Researcher: The target is the ribosomal protein L7/L12 C-terminal domain-containing protein from Sphingobacteriaceae.

Target sequence: MKKIRFTGWKKGVNKIEFIQLLHHNAGISLKEAKQIKDRIVDGEIVEINAKKEAAEYIINQSSNCGFQGEMIEE

Starting minibinder: ERRRRRRRRRRDREARRTLKEFLELLERADEGEVEDETIRRWLRKLRRAIRNSNNEAIRKALKEIERLLREILRRRRRRRRRRREEEEEEAA

Modeller: All structures and binding outcomes here are computed, and none has been checked by experiment.

Researcher: Do the binder changes Arg16Lys and Trp42Tyr bring about stronger predicted binding than the starting design, our reference?

Modeller: No; predicted binding is about the same. The start has no reliable placement on the target, so there are no earlier contacts to compare. Lys16, in the binder's first helix, only grazes target Gln20 and His24, while Tyr42, in the second, makes no lasting contact. Neither change is kept.

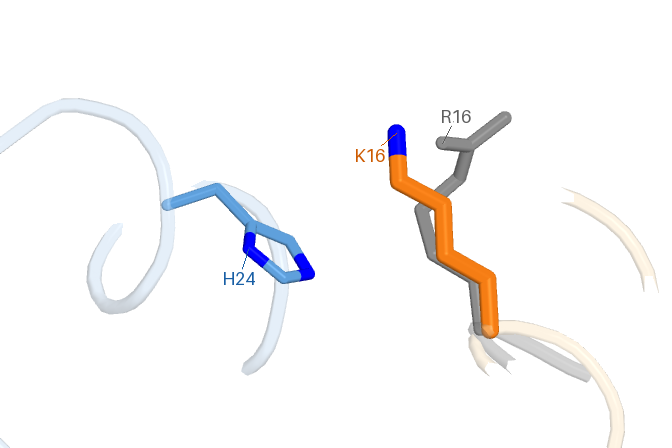
Arg16Lys near target His24, with the old side chain in gray, the new one in orange and the target in blue. Throughout, dashed lines are the polar contacts of just the one model drawn; the text goes by what most predictions agree on, which may be fewer bonds.

Researcher: True or false: the Leu68Met variant is predicted to bind less tightly than the reference.

Modeller: False; it is predicted to bind more tightly. The binder now settles into a defined position, with Met68, in its third helix, resting against target Lys31. Methionine is longer and more flexible than leucine, which may help it fit along the hydrocarbon part of a lysine. This design becomes the reference.

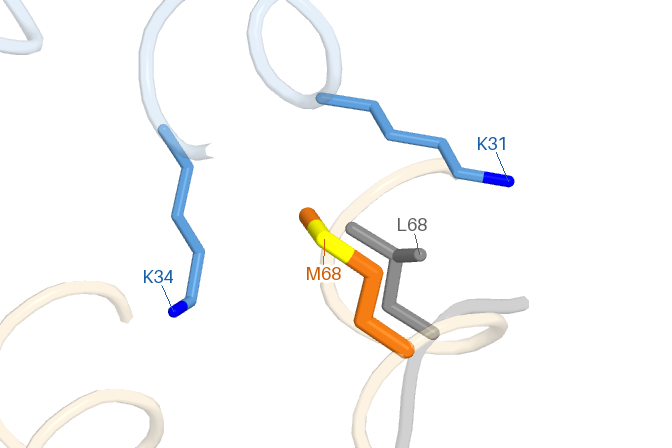
Leu68Met with target Lys31 and Lys34.

Researcher: Tighter or looser binding after Glu27Asp?

Modeller: Looser, in the prediction. Glu27, in the binder's first helix, lies against target Ile16 and forms salt bridges with target Lys34 and Lys37, close to the like-charged Asp38. Aspartate keeps the bridges but no longer touches Ile16. Binder Met68 picks up target Leu30, but binder Leu23 leaves target Ile19, and binder Glu64 loses its hydrogen bond to the target's Lys31 backbone. The shorter side chain may shift how the binder sits, and Glu27 stays.

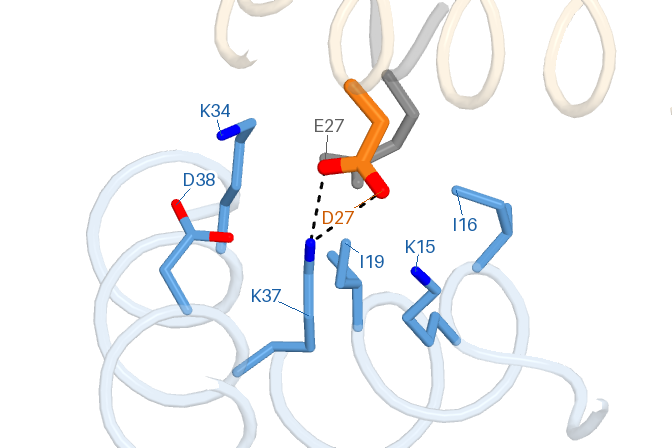
Glu27Asp among target Lys15, Ile16, Ile19, Lys34, Lys37 and Asp38.

Researcher: What verdict would you give Glu64Arg for binding the target?

Modeller: Unfavourable; predicted binding falls sharply. Glu64, in the binder's third helix, nestles against target Ser29 and Leu30 and hydrogen bonds to the backbone of Leu30 and Lys31. Backbone NH groups exposed at the start of a helix welcome a carboxylate, whereas arginine is a bulky, positive donor. That mismatch may be why the variant has no dependable placement. The reference stands.

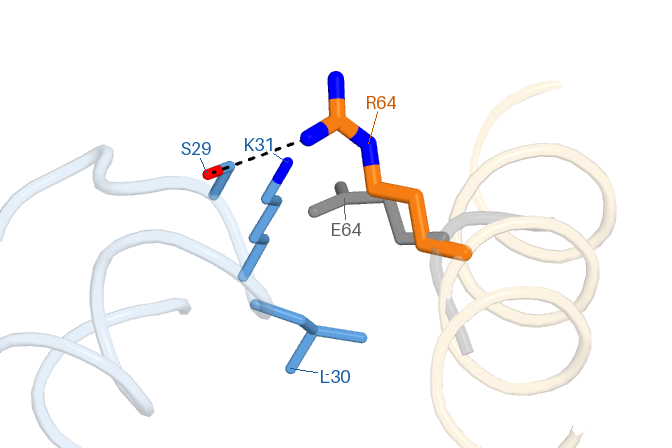
Glu64Arg beside target Ser29, Leu30 and Lys31.

Researcher: Do Leu23Val and Glu24Ile bring about stronger predicted binding than the reference?

Modeller: No, predicted binding weakens, so both are dropped. These first-helix positions keep their partners: Val23 touches target Ile16, Ile19 and Leu30 as leucine does, and Ile24 touches Ile16 as glutamate does. Binder Glu27 even gains target Ile19. The contacts leave the loss unexplained, although both new residues branch close to the backbone and generally suit helices less well.

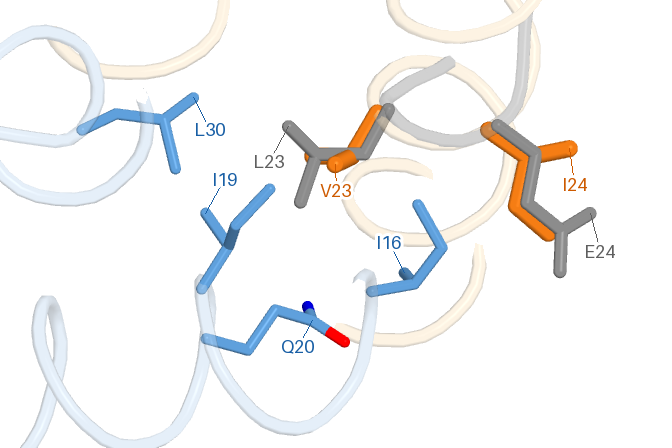
Leu23Val and Glu24Ile facing target Ile16, Ile19, Gln20 and Leu30.

Researcher: True or false: the variant with Glu27Asp and Leu46Ile is predicted to bind less tightly than the reference.

Modeller: True, it is predicted to bind less tightly. Asp27 again holds the salt bridges to target Lys34 and Lys37 while losing Ile16. Position 46, in the binder's second helix, has no lasting target contact with either residue. Glu27Asp alone is already unfavourable, so it could account for this result. Neither change is kept.

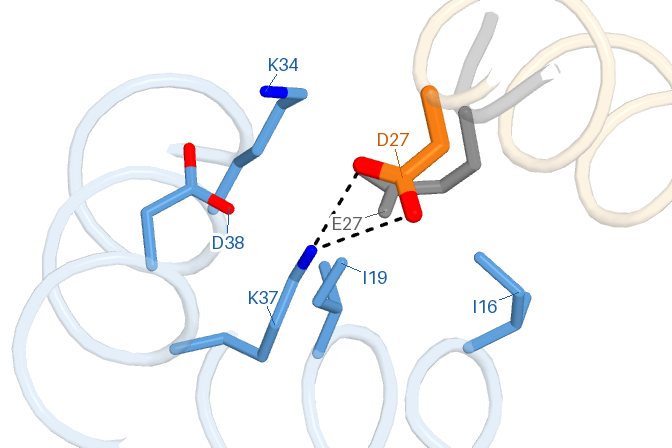
Glu27Asp with target Ile16, Ile19, Lys34, Lys37 and Asp38.

Researcher: Tighter or looser binding after Asp12Ile, Arg16Lys, Leu19Thr and Glu86Pro together?

Modeller: Much tighter, as modelled. In the binder's first helix, Arg16 only brushes target Gln20, whereas Lys16 hydrogen bonds to it through its own backbone and leans on target His24. Leu19 skims target Gln20, His24 and Leu30; the smaller Thr19 skims only Gln20. Position 12 and the loop position 86 make no lasting contact before or after. Meanwhile, binder Leu23 loses target Ile19 and binder Glu27 loses target Ile16.

The helix may be seated better against Gln20 and His24, but no single change can take the credit, and Arg16Lys brings no gain in its earlier pairing. All four enter the new reference.

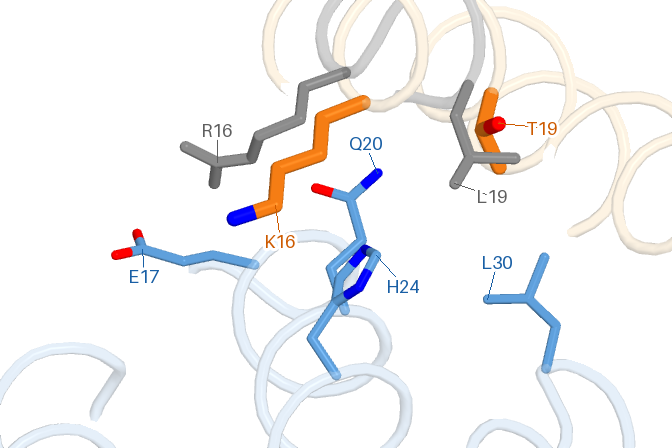
Arg16Lys and Leu19Thr near target Glu17, Gln20, His24 and Leu30.

Researcher: What verdict would you give Lys16Gln, Glu31Gln, Glu64Tyr and Ile65Tyr together?

Modeller: Unfavourable; computed binding drops steeply, and the binder no longer has a trustworthy placement. Each replaced residue has a role in the reference. Lys16 engages target Gln20 and His24, Glu31 forms a salt bridge with target Lys15, Glu64 hydrogen bonds to target Ser29 and the adjoining backbone, and Ile65 touches target Leu30. Lost charges or crowding by the tyrosines could be responsible, but their effects cannot be separated. None is kept.

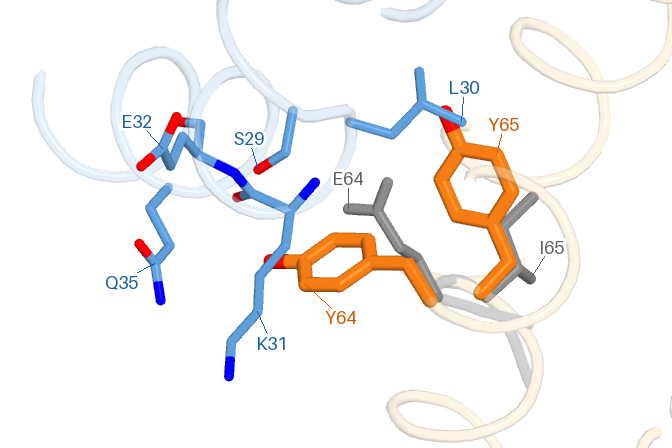
Glu64Tyr and Ile65Tyr, with the variant overlaid on the earlier design's pose, near target Ser29, Leu30, Lys31, Glu32 and Gln35.

Researcher: Do Glu37Arg and Glu64Gln bring about stronger predicted binding than the reference?

Modeller: No, predicted binding weakens greatly. Gln64 still bonds to the target backbone at Leu30 and Lys31, but gives up the hydrogen bond to Ser29 and the packing against Leu30. Binder Glu27 regains target Ile16, and position 37, in the second helix, has no lasting contact either way. A neutral amide probably anchors less well than a carboxylate here, though Arg37 could also contribute. The reference is unchanged.

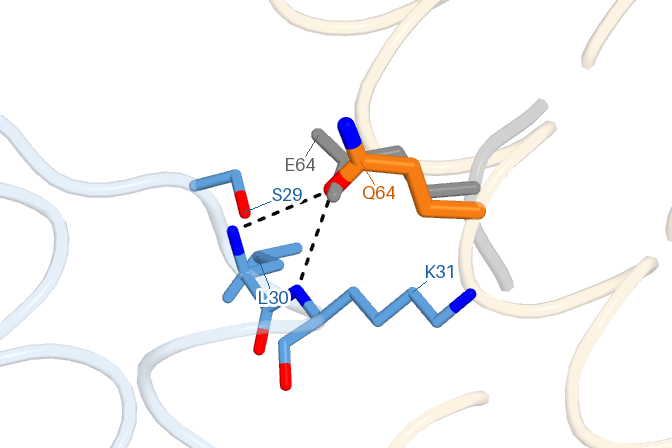
Glu64Gln beside target Ser29, Leu30 and Lys31.

Researcher: True or false: the Glu27Gln variant is predicted to bind less tightly than the reference.

Modeller: True, and by a wide predicted margin. Glutamine keeps the length of glutamate without its charge. The salt bridges to target Lys34 and Lys37 give way to a hydrogen bond with Lys37. Removing the repulsion from target Asp38 apparently does not make up for that, so Glu27 stays.

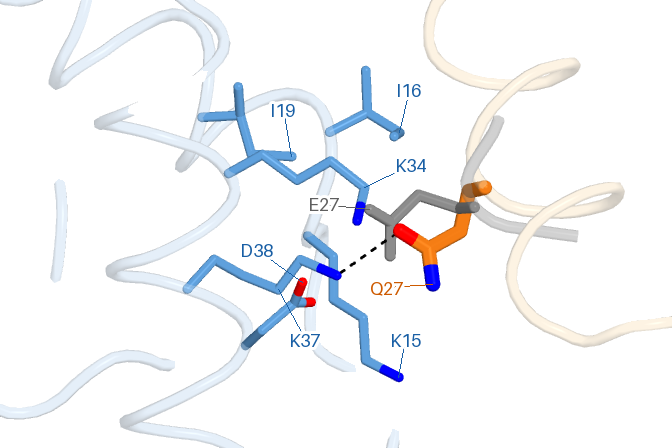
Glu27Gln among target Lys15, Ile16, Ile19, Lys34, Lys37 and Asp38.

Researcher: Tighter or looser binding after Arg2Met and Ala61Asp?

Modeller: Tighter, by prediction. Ala61, in the binder's third helix, touches only target Leu30. Asp61 keeps that contact and reaches target His23, both resting against it and forming a hydrogen bond. Position 2, at the start of the first helix, makes no lasting contact with either residue. The histidine interaction is the likelier cause, though the changes come as a pair. Both go into the new reference.

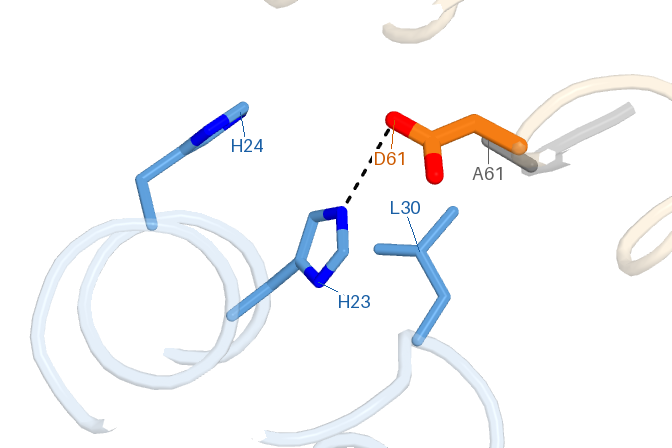
Ala61Asp with target His23, His24 and Leu30.

Researcher: What verdict would you give Glu64Arg on this reference?

Modeller: Unfavourable; modelled binding goes down a long way. Glu64 lies against target Ser29, Leu30 and Lys31 and hydrogen bonds to each. Arginine merely touches Ser29. The first helix is affected too: binder Ile12 loses the contact it has in this reference with target His24, and binder Lys16 lets go of target Gln20. This suggests that Glu64 helps position the whole binder, and it stays.

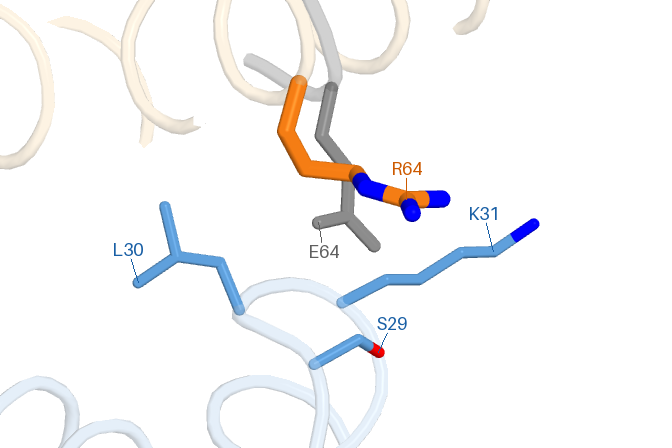
Glu64Arg next to target Ser29, Leu30 and Lys31.

Researcher: Does Ala15Ser bring about stronger predicted binding than the reference?

Modeller: No; predicted binding roughly matches it. Ala15, in the binder's first helix, just brushes target His24, and serine brushes both His24 and Gln20. At this edge of the interface, the added hydroxyl seems to find no firm partner. Ala15 remains.

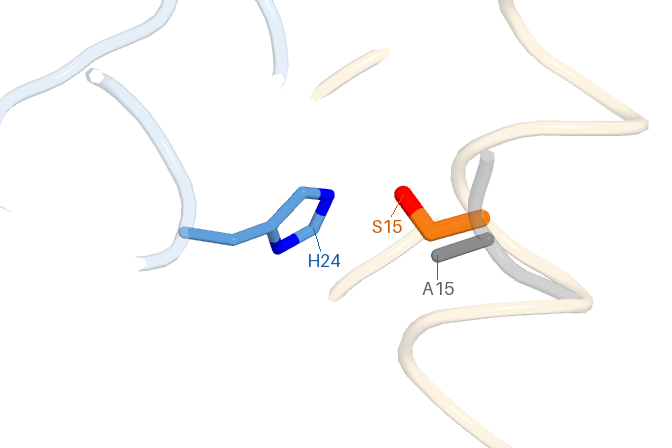
Ala15Ser near target His24.

Researcher: True or false: the Arg81Ala variant is predicted to bind less tightly than the reference.

Modeller: False; predicted binding is roughly equal. Position 81 lies far along the binder's third helix, and neither residue makes lasting contact with the target, which probably explains the indifference. The change is not carried forward.

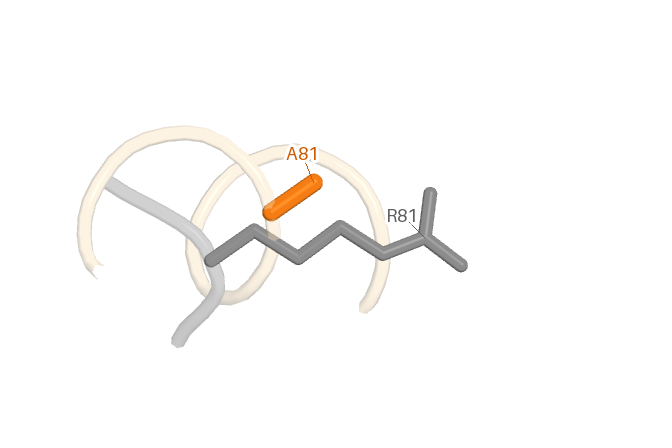
Arg81Ala, with no target residue close enough to be drawn.

Researcher: Tighter or looser binding after Glu27Asp on this reference?

Modeller: Far looser, according to the prediction. Here Asp27 retains the contact with target Ile16 and the bridge to Lys37, but loses the bridge to Lys34. Binder Lys20 gains target Gln20 and binder Leu23 gains target Ile19, while binder Ile12 and Lys16 come away from target His24 and Gln20, respectively. The missing partner differs between backgrounds, which suggests aspartate is too short to serve Ile16 and both lysines at once. Glu27 stays.

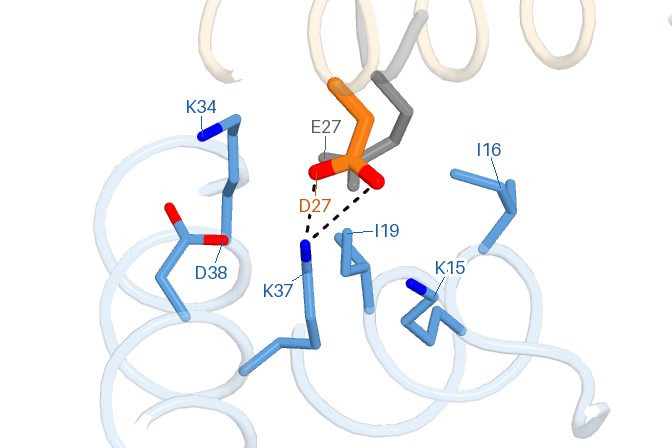
Glu27Asp surrounded by target Lys15, Ile16, Ile19, Lys34, Lys37 and Asp38.

Researcher: What verdict would you give Glu27Asp together with Arg74Pro?

Modeller: Unfavourable; predicted binding falls heavily. Asp27 again misses target Lys34, and the same Ile12 and Lys16 contacts disappear. Position 74 has no lasting target contact before or after. Proline could disturb the binder's third helix, but Glu27Asp produces a large loss without it. Neither change is kept.

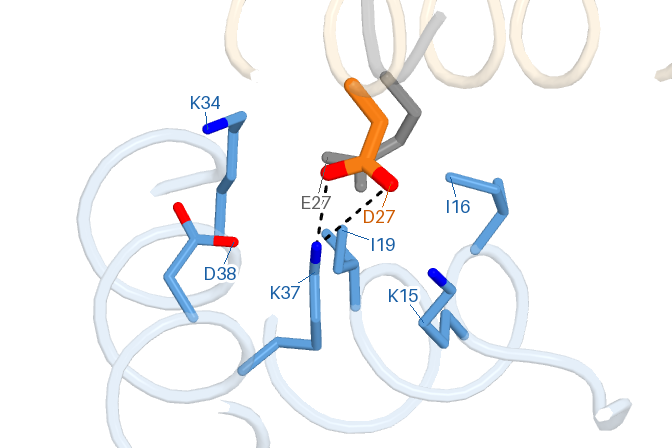
Glu27Asp with target Lys15, Ile16, Ile19, Lys34, Lys37 and Asp38.

Researcher: Does Asp61Asn bring about stronger predicted binding than the reference?

Modeller: No, predicted binding is much weaker. Asn61 hydrogen bonds to target His23 and touches His23 and Leu30 just as aspartate does, so the local contacts do not explain it. Farther away, binder Ile12 loses target His24 and binder Lys16 loses target Gln20. Since the two side chains are similar in shape, the negative charge probably matters. Asp61 stays.

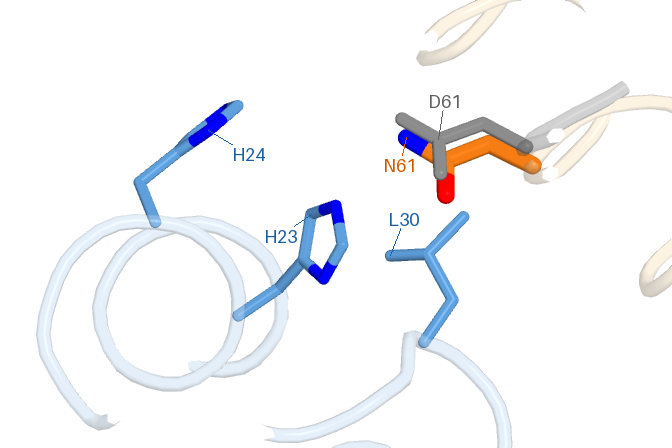
Asp61Asn with target His23, His24 and Leu30.

Researcher: Which design is best overall?

Modeller: The one carrying Arg2Met, Asp12Ile, Arg16Lys, Leu19Thr, Ala61Asp, Leu68Met and Glu86Pro. It is predicted to bind far better than the start, with a confidently modelled interface.

Its sequence: EMRRRRRRRRRIREAKRTTKEFLELLERADEGEVEDETIRRWLRKLRRAIRNSNNEAIRKDLKEIERMLREILRRRRRRRRRRREPEEEEAA

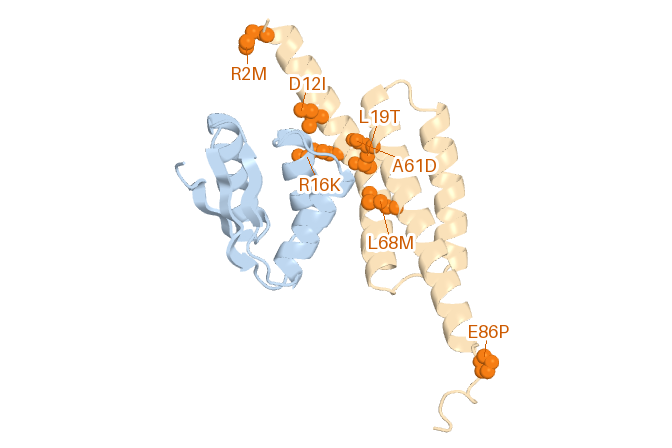
The final complex, with the target in pale blue, the binder in pale orange and side chains that differ from the start as orange spheres.

Researcher: What does this target want from a binder?

Modeller: The predictions favour well-placed acidic side chains on the binder's first and third helices. Glu27 appears to need both its charge and its length to span target Ile16, Lys34 and Lys37. Glu64 supplies acceptors for target Ser29 and the Leu30 and Lys31 backbone, and Asp61 meets target His23. Binder Asp30 and Glu31 add salt bridges to target Lys34 and Lys15, though neither is changed on its own.

Around these, the predictions favour nonpolar packing: binder Leu23 against target Ile16 and Leu30, Ile65 against Leu30, and a flexible Met68 along target Lys31. Binder Ile12, Lys16 and Thr19, introduced as a group, cover target Gln20 and His24.

They argue against shortening or neutralising Glu27, replacing Glu64 with arginine, swapping Asp61 for its amide, and combining valine at 23 with isoleucine at 24. Even changes that preserve nearby contacts can carry a large predicted cost.